# Substitution trials on a minibinder against a Roseburia transcriptional regulator

The target is a transcriptional regulator from unclassified Roseburia, possibly a single domain of it.

Target sequence: MTEAGKGAEEIQDIFLKNVAMFQKVCDRIQFEGLSRSEFAMLHMIHNKKDEMGKLTLSELASFLEVSSPAVSRMIKTLEDKKYIVKSPSEKDRRISYVALSPEGEALYESCAERMRSVGDRTMEAMGREDMIRMLELLQRFFKTFEKELDKDTK

Starting binder sequence: MKFNFTEEEKEELEENAENARFFAEFFKDEAKKRGEKSPSSRYSRLMYKILQLLYIISVIFASQ

Here is the predicted structure of the unmutated complex.
């Protein structure tokens, strides 16, 4: 194996290990009985409620990039669990609005706080020096990427 | 430098990219809620940037 091929294989192996470690972390994150997809739905509803006030099932399907039937099934599950409430539009009965119930809001905030706390504590445990070094390498990567893009536009 | 991923590894990279994108969006939204100068907002912005990098590299590698 050439020196260049050995270097590429080593980078590949390290990154795949990082992928496996991240997946393990993701699998360890608990959403208090919800699937990751169900939590993503609560997250989307929570954030659009903060910004716009109302959210239709159609809009939610578009934001999540899934089919309307799939969204309807997930909404049904969460409604049965009392985390989501639906209401029909007065203007057009084919349109349904969705919102988090008080129980759904409490669950979302509990899960969100847990994720924030773990993230904050992880960065604190990494320490200032290691965080700075990681961010400097990230900055160098993006600068290099930009320079390589510039070669394509000349 | 040439990377050679199996089809199974490409599937893992695509799944990793989706997970990274999901959590990146979560921390991006949390940073907005907490205000520019709070410590929690700063940590959320850093998590967002790290997860964006993981997403980008996973996408690039999956496209090989």
């Amino acid at each position: 194996m050439t020196e260049a091929g050995k270097g590429a294989e080593e980078i590949q192996d390290i990154f795949l290990k990082n992928v496996a470690m991240f997946q393990k972390v993701c699998d360890r994150i608990q959403f208090e009985g919800l699937s990751r997809s169900e939590f993503a739905m609560l997250h989307m509803i929570h954030n659009k409620k903060d910004e716009m006030g109302k959210l239709t099932l159609s809009e939610l399907a578009s934001f999540l990039e899934v089919s309307s039937p799939a969204v309807s099934r997930m909404i049904k599950t969460l409604e049965d669990k009392k985390y989501i409430v639906k209401s029909p539009s007065e203007k057009d009965r084919r349109i349904s609005y969705v919102a988090l119930s008080p129980e759904g809001e409490a669950l979302y905030e509990s899960c969100a706080e847990r994720m924030r706390s773990v993230g904050d504590r992880t960065m604190e445990a990494m320490g200032r020096e290691d965080m700075i070094r990681m961010l400097e390498l990230l900055q160098r990567f993006f600068k290099t990427f930009e320079k390589e893009l510039d070669k394509d536009t000349k | 430098m040439k990377f050679n991923f199996t089809e199974e590894e490409k599937e893992e990279l695509e799944e990793n990219a989706e997970n990274a994108r999901f959590f990146a969006e979560f921390f991006k939204d949390e940073a907005k809620k907490r205000g520019e100068k709070s410590p929690s907002s700063r940590y959320s912005r850093l998590m967002y940037k790290i997860l964006q990098l993981l997403y980008i590299i996973s996408v690039i590698f999956a496209s090989q």

All structures and effects on binding described here are computed predictions, and none is a measurement.

## Trial 1

With M1→Q + K33→N, predicted binding is essentially unchanged from the starting design. Binder position 1 lies in the N-terminal loop and position 33 in helix 1. Neither design can be placed reliably on the target, so the trial says little about either side chain. The starting design remains the running best.

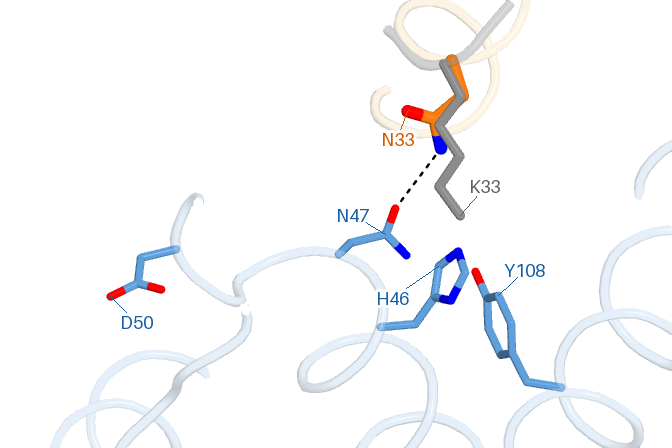
Binder K33→N is shown with target H46, N47, D50 and Y108, with the old side chain in gray, the new one in orange and target residues in blue. The close-ups each come from a single predicted structure, whose polar contacts are dashed; a bond that most other predictions lack is treated as absent in the text.

## Trial 2

R21→K + L54→F greatly improves predicted binding. The binder now adopts a well-defined position, with F54 of helix 2 resting against target F15, N18, V19 and F22. K21, in helix 1, only grazes target E65. A phenyl ring offers this largely hydrophobic patch a broader surface than leucine does, which makes F54 the likelier contributor, although the substitutions are not tested separately. Both enter the running best.

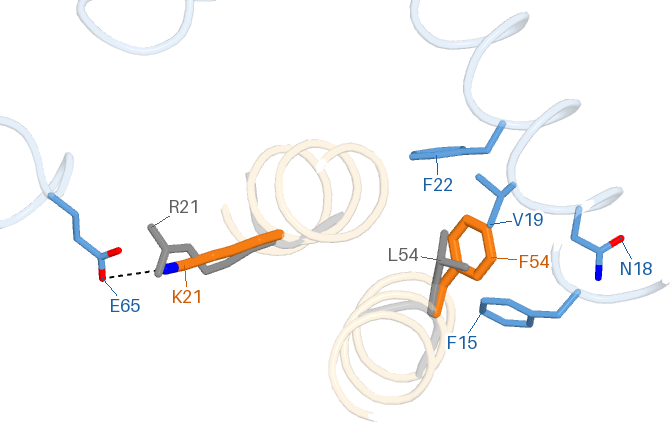
Binder L54→F and R21→K are shown with target F15, N18, V19, F22 and E65.

## Trial 3

N19→W + F22→Y + R34→W is predicted to be severely damaging, and the binder's placement becomes uncertain. All three sites lie in helix 1. In the running best, N19 contacts target F22 and C26 and hydrogen-bonds to target R36, while the binder's own F22 lies against target R36, F39 and A40. Tryptophan at 19 may be too bulky to take over the role of a small polar residue. Removing binder R34 should relieve repulsion from target R116, but any such benefit is outweighed. The variant is discarded.

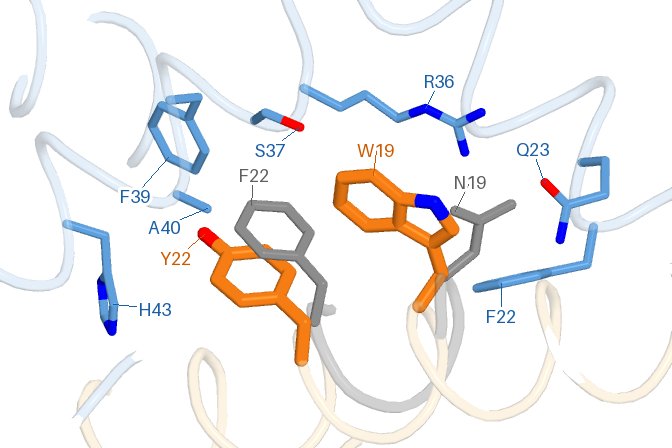
Binder F22→Y and N19→W are shown with target F22, Q23, R36, S37, F39, A40 and H43.

## Trial 4

Predicted binding is sharply reduced by Y43→F + K49→M, both in helix 2, and no dependable binding mode remains. Binder Y43 normally lies against target D120 and M123, whereas K49 only brushes target L138. The tyrosine hydroxyl may suit this partly acidic surface better than a bare ring, though an effect of M49 cannot be excluded. Neither substitution is kept.

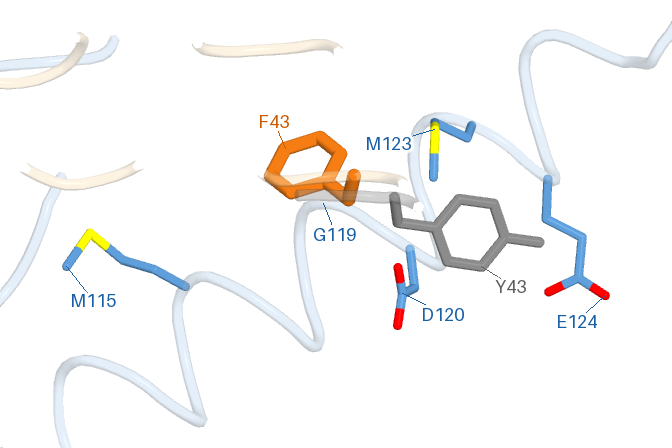
Binder Y43→F is shown with target M115, G119, D120, M123 and E124.

## Trial 5

A20→D + F23→M + R34→H, all in helix 1, underperforms by a wide margin in silico and leaves the complex poorly defined. In the running best, binder F23 fills a hydrophobic site formed by target C26, I29 and M115, and A20 sits at the edge of target F22. Methionine gives up the rigid ring, and aspartate would bring a charge next to an aromatic face. Either could account for the loss, and the effect of H34 is unresolved. The running best stands.

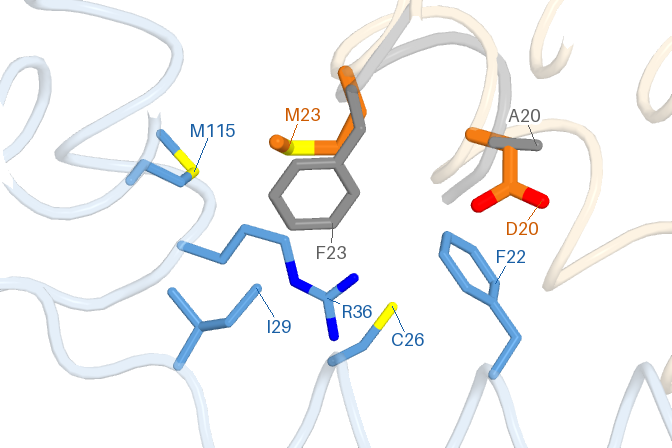
Binder F23→M and A20→D are shown with target F22, C26, I29, R36 and M115, with the variant overlaid on the earlier design's pose.

## Trial 6

F23→W + F61→Y is computed to be unfavorable. In helix 1, W23 retains target I29 and M115 and reaches F31 and F39, but gives up C26. In helix 2, Y61 contacts target F15 just as phenylalanine does.

Elsewhere, binder R34 gains a salt bridge to target E113 and S40 a hydrogen bond to target D120, while binder I56 and S58 lose target F142 and F15, respectively. The larger indole may shift the binder enough to loosen the far end of helix 2. The pair is not carried forward.

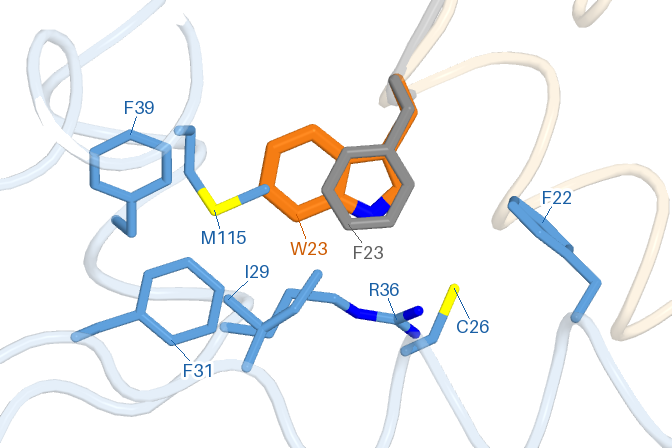
Binder F23→W is shown with target F22, C26, I29, F31, R36, F39 and M115.

## Trial 7

N16→A + F22→I + E25→Q outperforms the running best in silico. In helix 1, A16 keeps the contact with target V19, and Q25 stays at the margin of target H43. I22 holds target R36 and A40 but no longer reaches F39.

Nearby, binder N19 and F23 gain contact with target R36, and A20 settles against target F22, although binder L53 loses target F142. Smaller side chains at 16 and 22 may let helix 1 sit closer to the target, but the gain belongs to the set as a whole. All three join the running best.

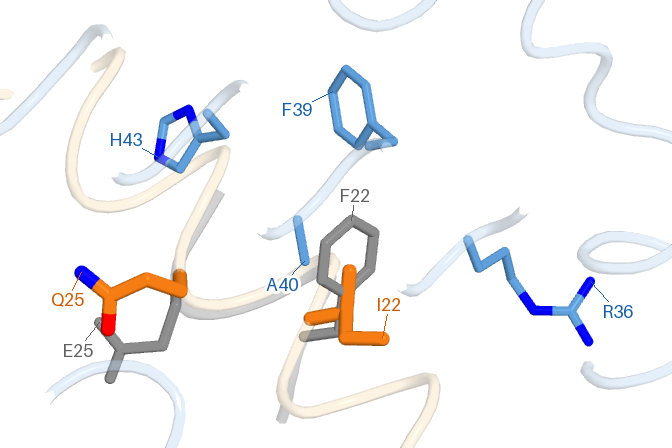
Binder F22→I and E25→Q are shown with target R36, F39, A40 and H43.

## Trial 8

For F5→Y + F26→Y + S40→Q, predicted binding drops steeply, and the binder no longer has a reliable position. In the running best, F5 in the N-terminal loop lies against target Q12 and L16, and F26 in helix 1 nestles among target F39, H43, A112 and M115. S40 in helix 2 hydrogen-bonds to target D120. An added hydroxyl may be hard to accommodate at either phenylalanine site, and glutamine may be too long to reproduce the serine's bond. The variant is dropped.

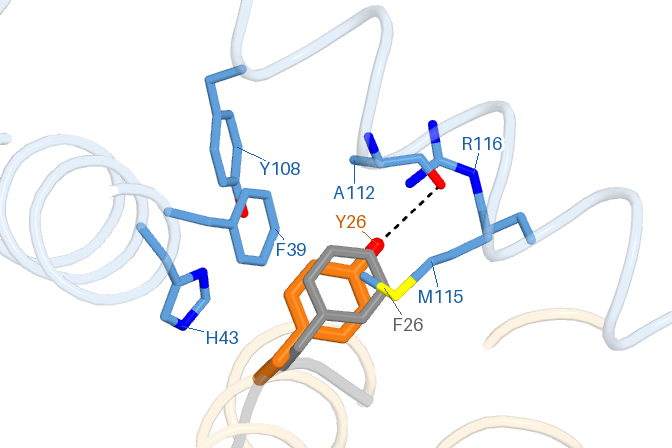
Binder F26→Y is shown with target F39, H43, Y108, A112, M115 and R116.

## Trial 9

E9→M + F23→L + Y43→D is predicted to be highly damaging. In helix 1, M9 preserves the contact with target L16. L23 keeps target M115 and picks up F22, but loses C26, I29, F31 and R36.

In helix 2, Y43 lies along target D120, M123 and E124 and hydrogen-bonds to E124. Aspartate forfeits these interactions and puts a negative charge beside target D120. Binder S40 also loses its bond to target D120, and R34 its contact with target R116. An underfilled hydrophobic site and charge repulsion are both plausible causes. None of the substitutions is retained.

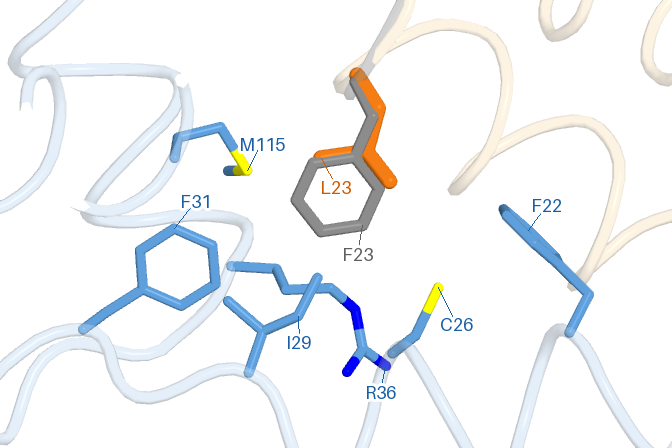
Binder F23→L is shown with target F22, C26, I29, F31, R36 and M115.

## Trial 10

The helix 1 combination I22→F + F27→V + K33→H is computed to be strongly unfavorable. Binder F22 regains target F39, but V27 fails to keep the contact that F27 makes with target M115. H33 hydrogen-bonds to target N47, whereas K33 bonds to target H46.

Binder N19 and F23 lose target R36, reversing gains from trial 7, and F23 also loses target M115. New interactions of binder F26 and E30 with target Y108, and of R34 with target E113, do not compensate. The weaker coverage of target M115 may be especially costly. The running best is unchanged.

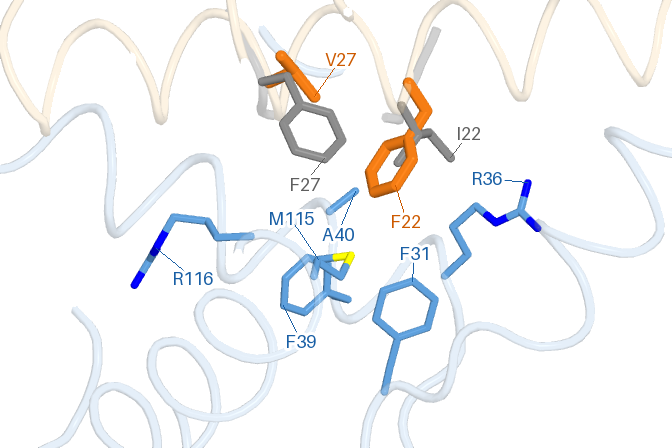
Binder I22→F and F27→V are shown with target F31, R36, F39, A40, M115 and R116.

## Trial 11

E18→R + S58→N is predicted to be tolerated, with no clear gain. In helix 1, E18 has no consistent partner, and arginine only skims target L64 and E65. In helix 2, N58 contacts target F15 as serine does. Binder Q25 and F27 gain target F63 and G119, respectively, while A16 and F23 lose target V19 and I29. These exchanges may roughly cancel, and the pair is not adopted.

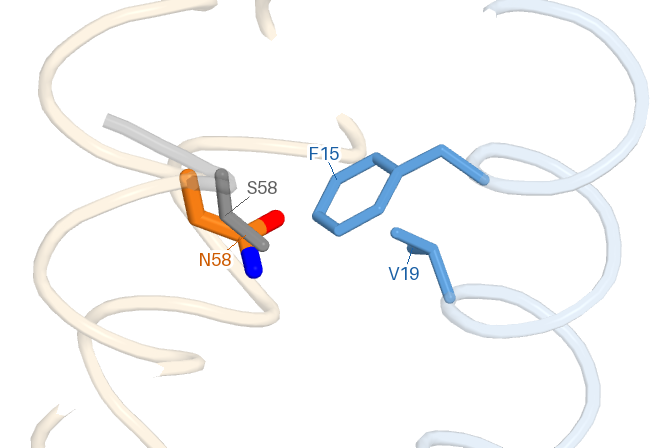
Binder S58→N is shown with target F15 and V19.

## Trial 12

Predicted binding is improved by L13→M + R42→E + L46→V. M13 in helix 1 keeps target F15 but loses L16. In helix 2, V46 meets the same target M123 and L135 as leucine, and position 42 has no persistent partner with either charge. Binder A16 trades target V19 for Q23, and S58 loosens from target F15. The contacts do not explain the gain. All three substitutions pass into the running best.

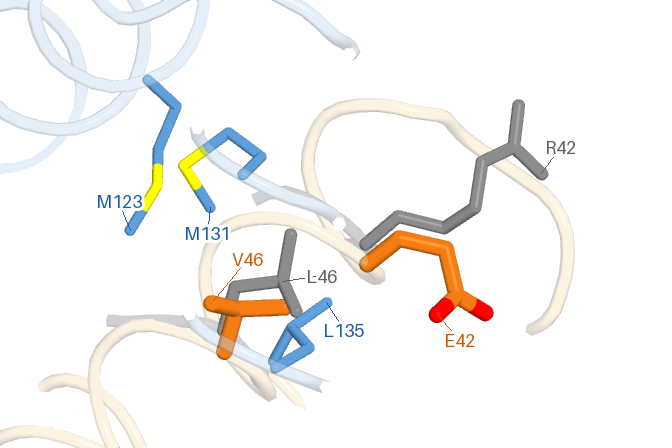
Binder L46→V and R42→E are shown with target M123, M131 and L135.

## Trial 13

P39→K + S58→N, both in helix 2, is predicted to be advantageous. P39 makes no lasting contact, whereas K39 forms a salt bridge with target E124. N58 turns a marginal contact with target F15 into a firmer one. Binder F27 also gains target G119, and Y43 gains target M131.

Because S58→N brings no net gain in trial 11, the lysine's match to this acidic stretch is the more likely explanation. That trial has a different background and partner substitution, however, so the inference is tentative. The variant becomes the running best.

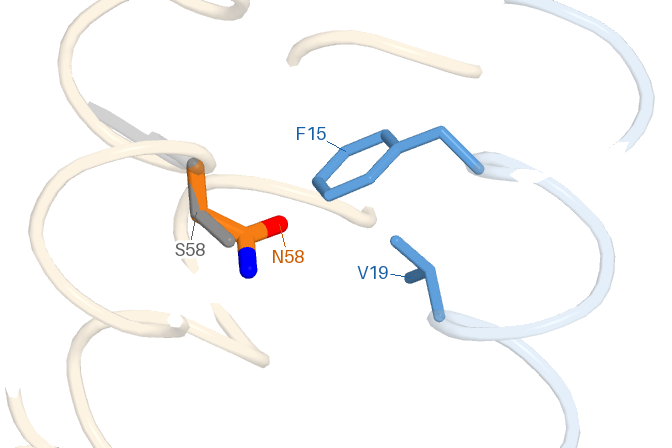
Binder S58→N is shown with target F15 and V19.

## Trial 14

A16→N + Q25→E + V46→I underperforms markedly in silico. In helix 1, N16 keeps target F22 and hydrogen-bonds to the backbone of target V19, but gives up Q23. Binder E25 remains peripheral to target H43 and M44, and I46 in helix 2 keeps target M123 and L135.

Elsewhere, binder N19 and D29 lose their hydrogen bonds to target Q23 and N47, respectively, and F27 loses target G119. These losses suggest that helix 1 is less well seated, perhaps because position 16 is larger, though no single cause is isolated. The substitutions are set aside.

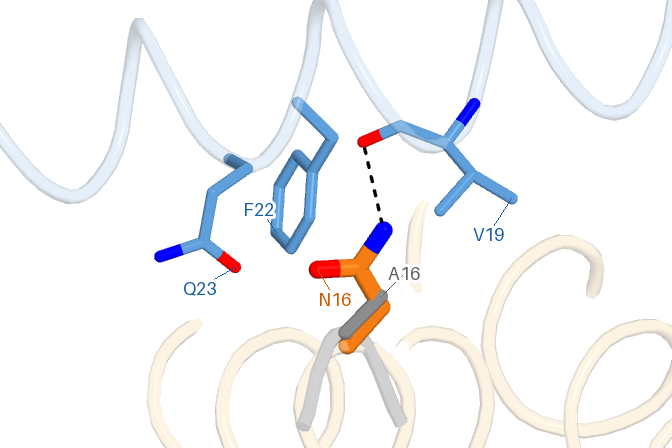
Binder A16→N is shown with target V19, F22 and Q23.

## Trial 15

With F27→D + F54→L, predicted binding is greatly reduced, and the binder's location becomes uncertain. In helix 1, aspartate replaces a ring that covers target M115 and G119, a poor setting for a charge. In helix 2, leucine replaces the ring that spans target F15, N18, V19 and F22. The result agrees with the role inferred for F54 in trial 2, but D27 could also be responsible. Both phenylalanines stay in the running best.

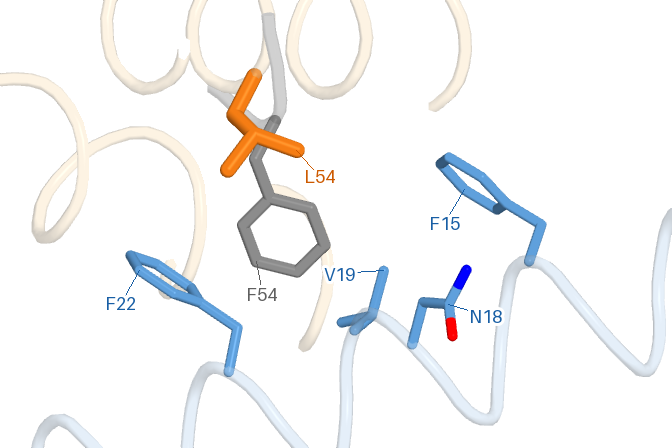
Binder F54→L is shown with target F15, N18, V19 and F22.

## Trial 16

F3→W + A16→W is computed to be very unfavorable. In the N-terminal loop, W3 preserves the contacts with target A8, I11 and Q12. In helix 1, W16 keeps target F22, loses Q23 and extends to F15 and V19, the patch used by binder F54.

Binder F54 in turn loses target F15, and both F27 and M47 lose target G119. Binder F5, M13 and E30 gain target F15, L16 and R116, respectively, without making up the deficit. The indole at 16 may crowd F54 and push the helices out of place. The variant is not kept.

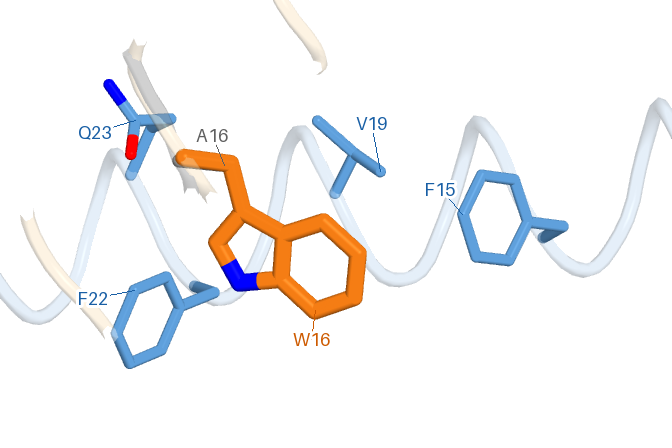
Binder A16→W is shown with target F15, V19, F22 and Q23.

## The final design

The best design overall comes from trial 13. It carries L13→M + N16→A + R21→K + F22→I + E25→Q + P39→K + R42→E + L46→V + L54→F + S58→N. Its interface is predicted with confidence, and it far outperforms the starting design in silico.

Final binder sequence: MKFNFTEEEKEEMEEAAENAKIFAQFFKDEAKKRGEKSKSSEYSRVMYKILQLFYIINVIFASQ

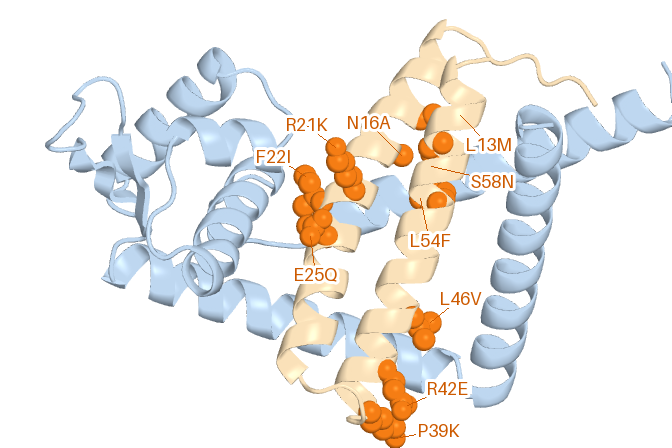
The whole final complex is shown with the target in pale blue, the binder in pale orange and the side chains that differ from the start as orange spheres.

## What the predictions favor

Every trial combines substitutions, so preferences at single positions are inferences. The predictions favor a hydrophobic interface built around phenylalanines. Binder F54 covers target F15, N18, V19 and F22, and binder F23 fills the site formed by target C26, I29, F31, R36 and M115. Binder F26 and F27 also converge on target M115. Along helix 2, the aliphatic V46, M47, I50, L53 and I56 follow the target's nonpolar surface from M123 to F142.

Beside these rings, smaller residues are favored in helix 1: alanine at 16 and 20, asparagine at 19 for hydrogen bonds to target Q23 and R36, and isoleucine at 22. The acidic target D120 and E124 suit hydrogen-bond donors and positive charge, supplied by binder S40, Y43 and K39. Binder K21 and E30 add salt bridges to target E65 and R116, respectively.

The predictions argue against bulk at binder positions 16 and 19, aspartate at 20, 27 or 43, and loss of the hydroxyl at 43. They also disfavor replacing the phenylalanines at 23, 26, 27 and 54. At position 23, variants with leucine, methionine and tryptophan all underperform in silico, which suggests that this site needs a particular shape as well as a hydrophobic side chain.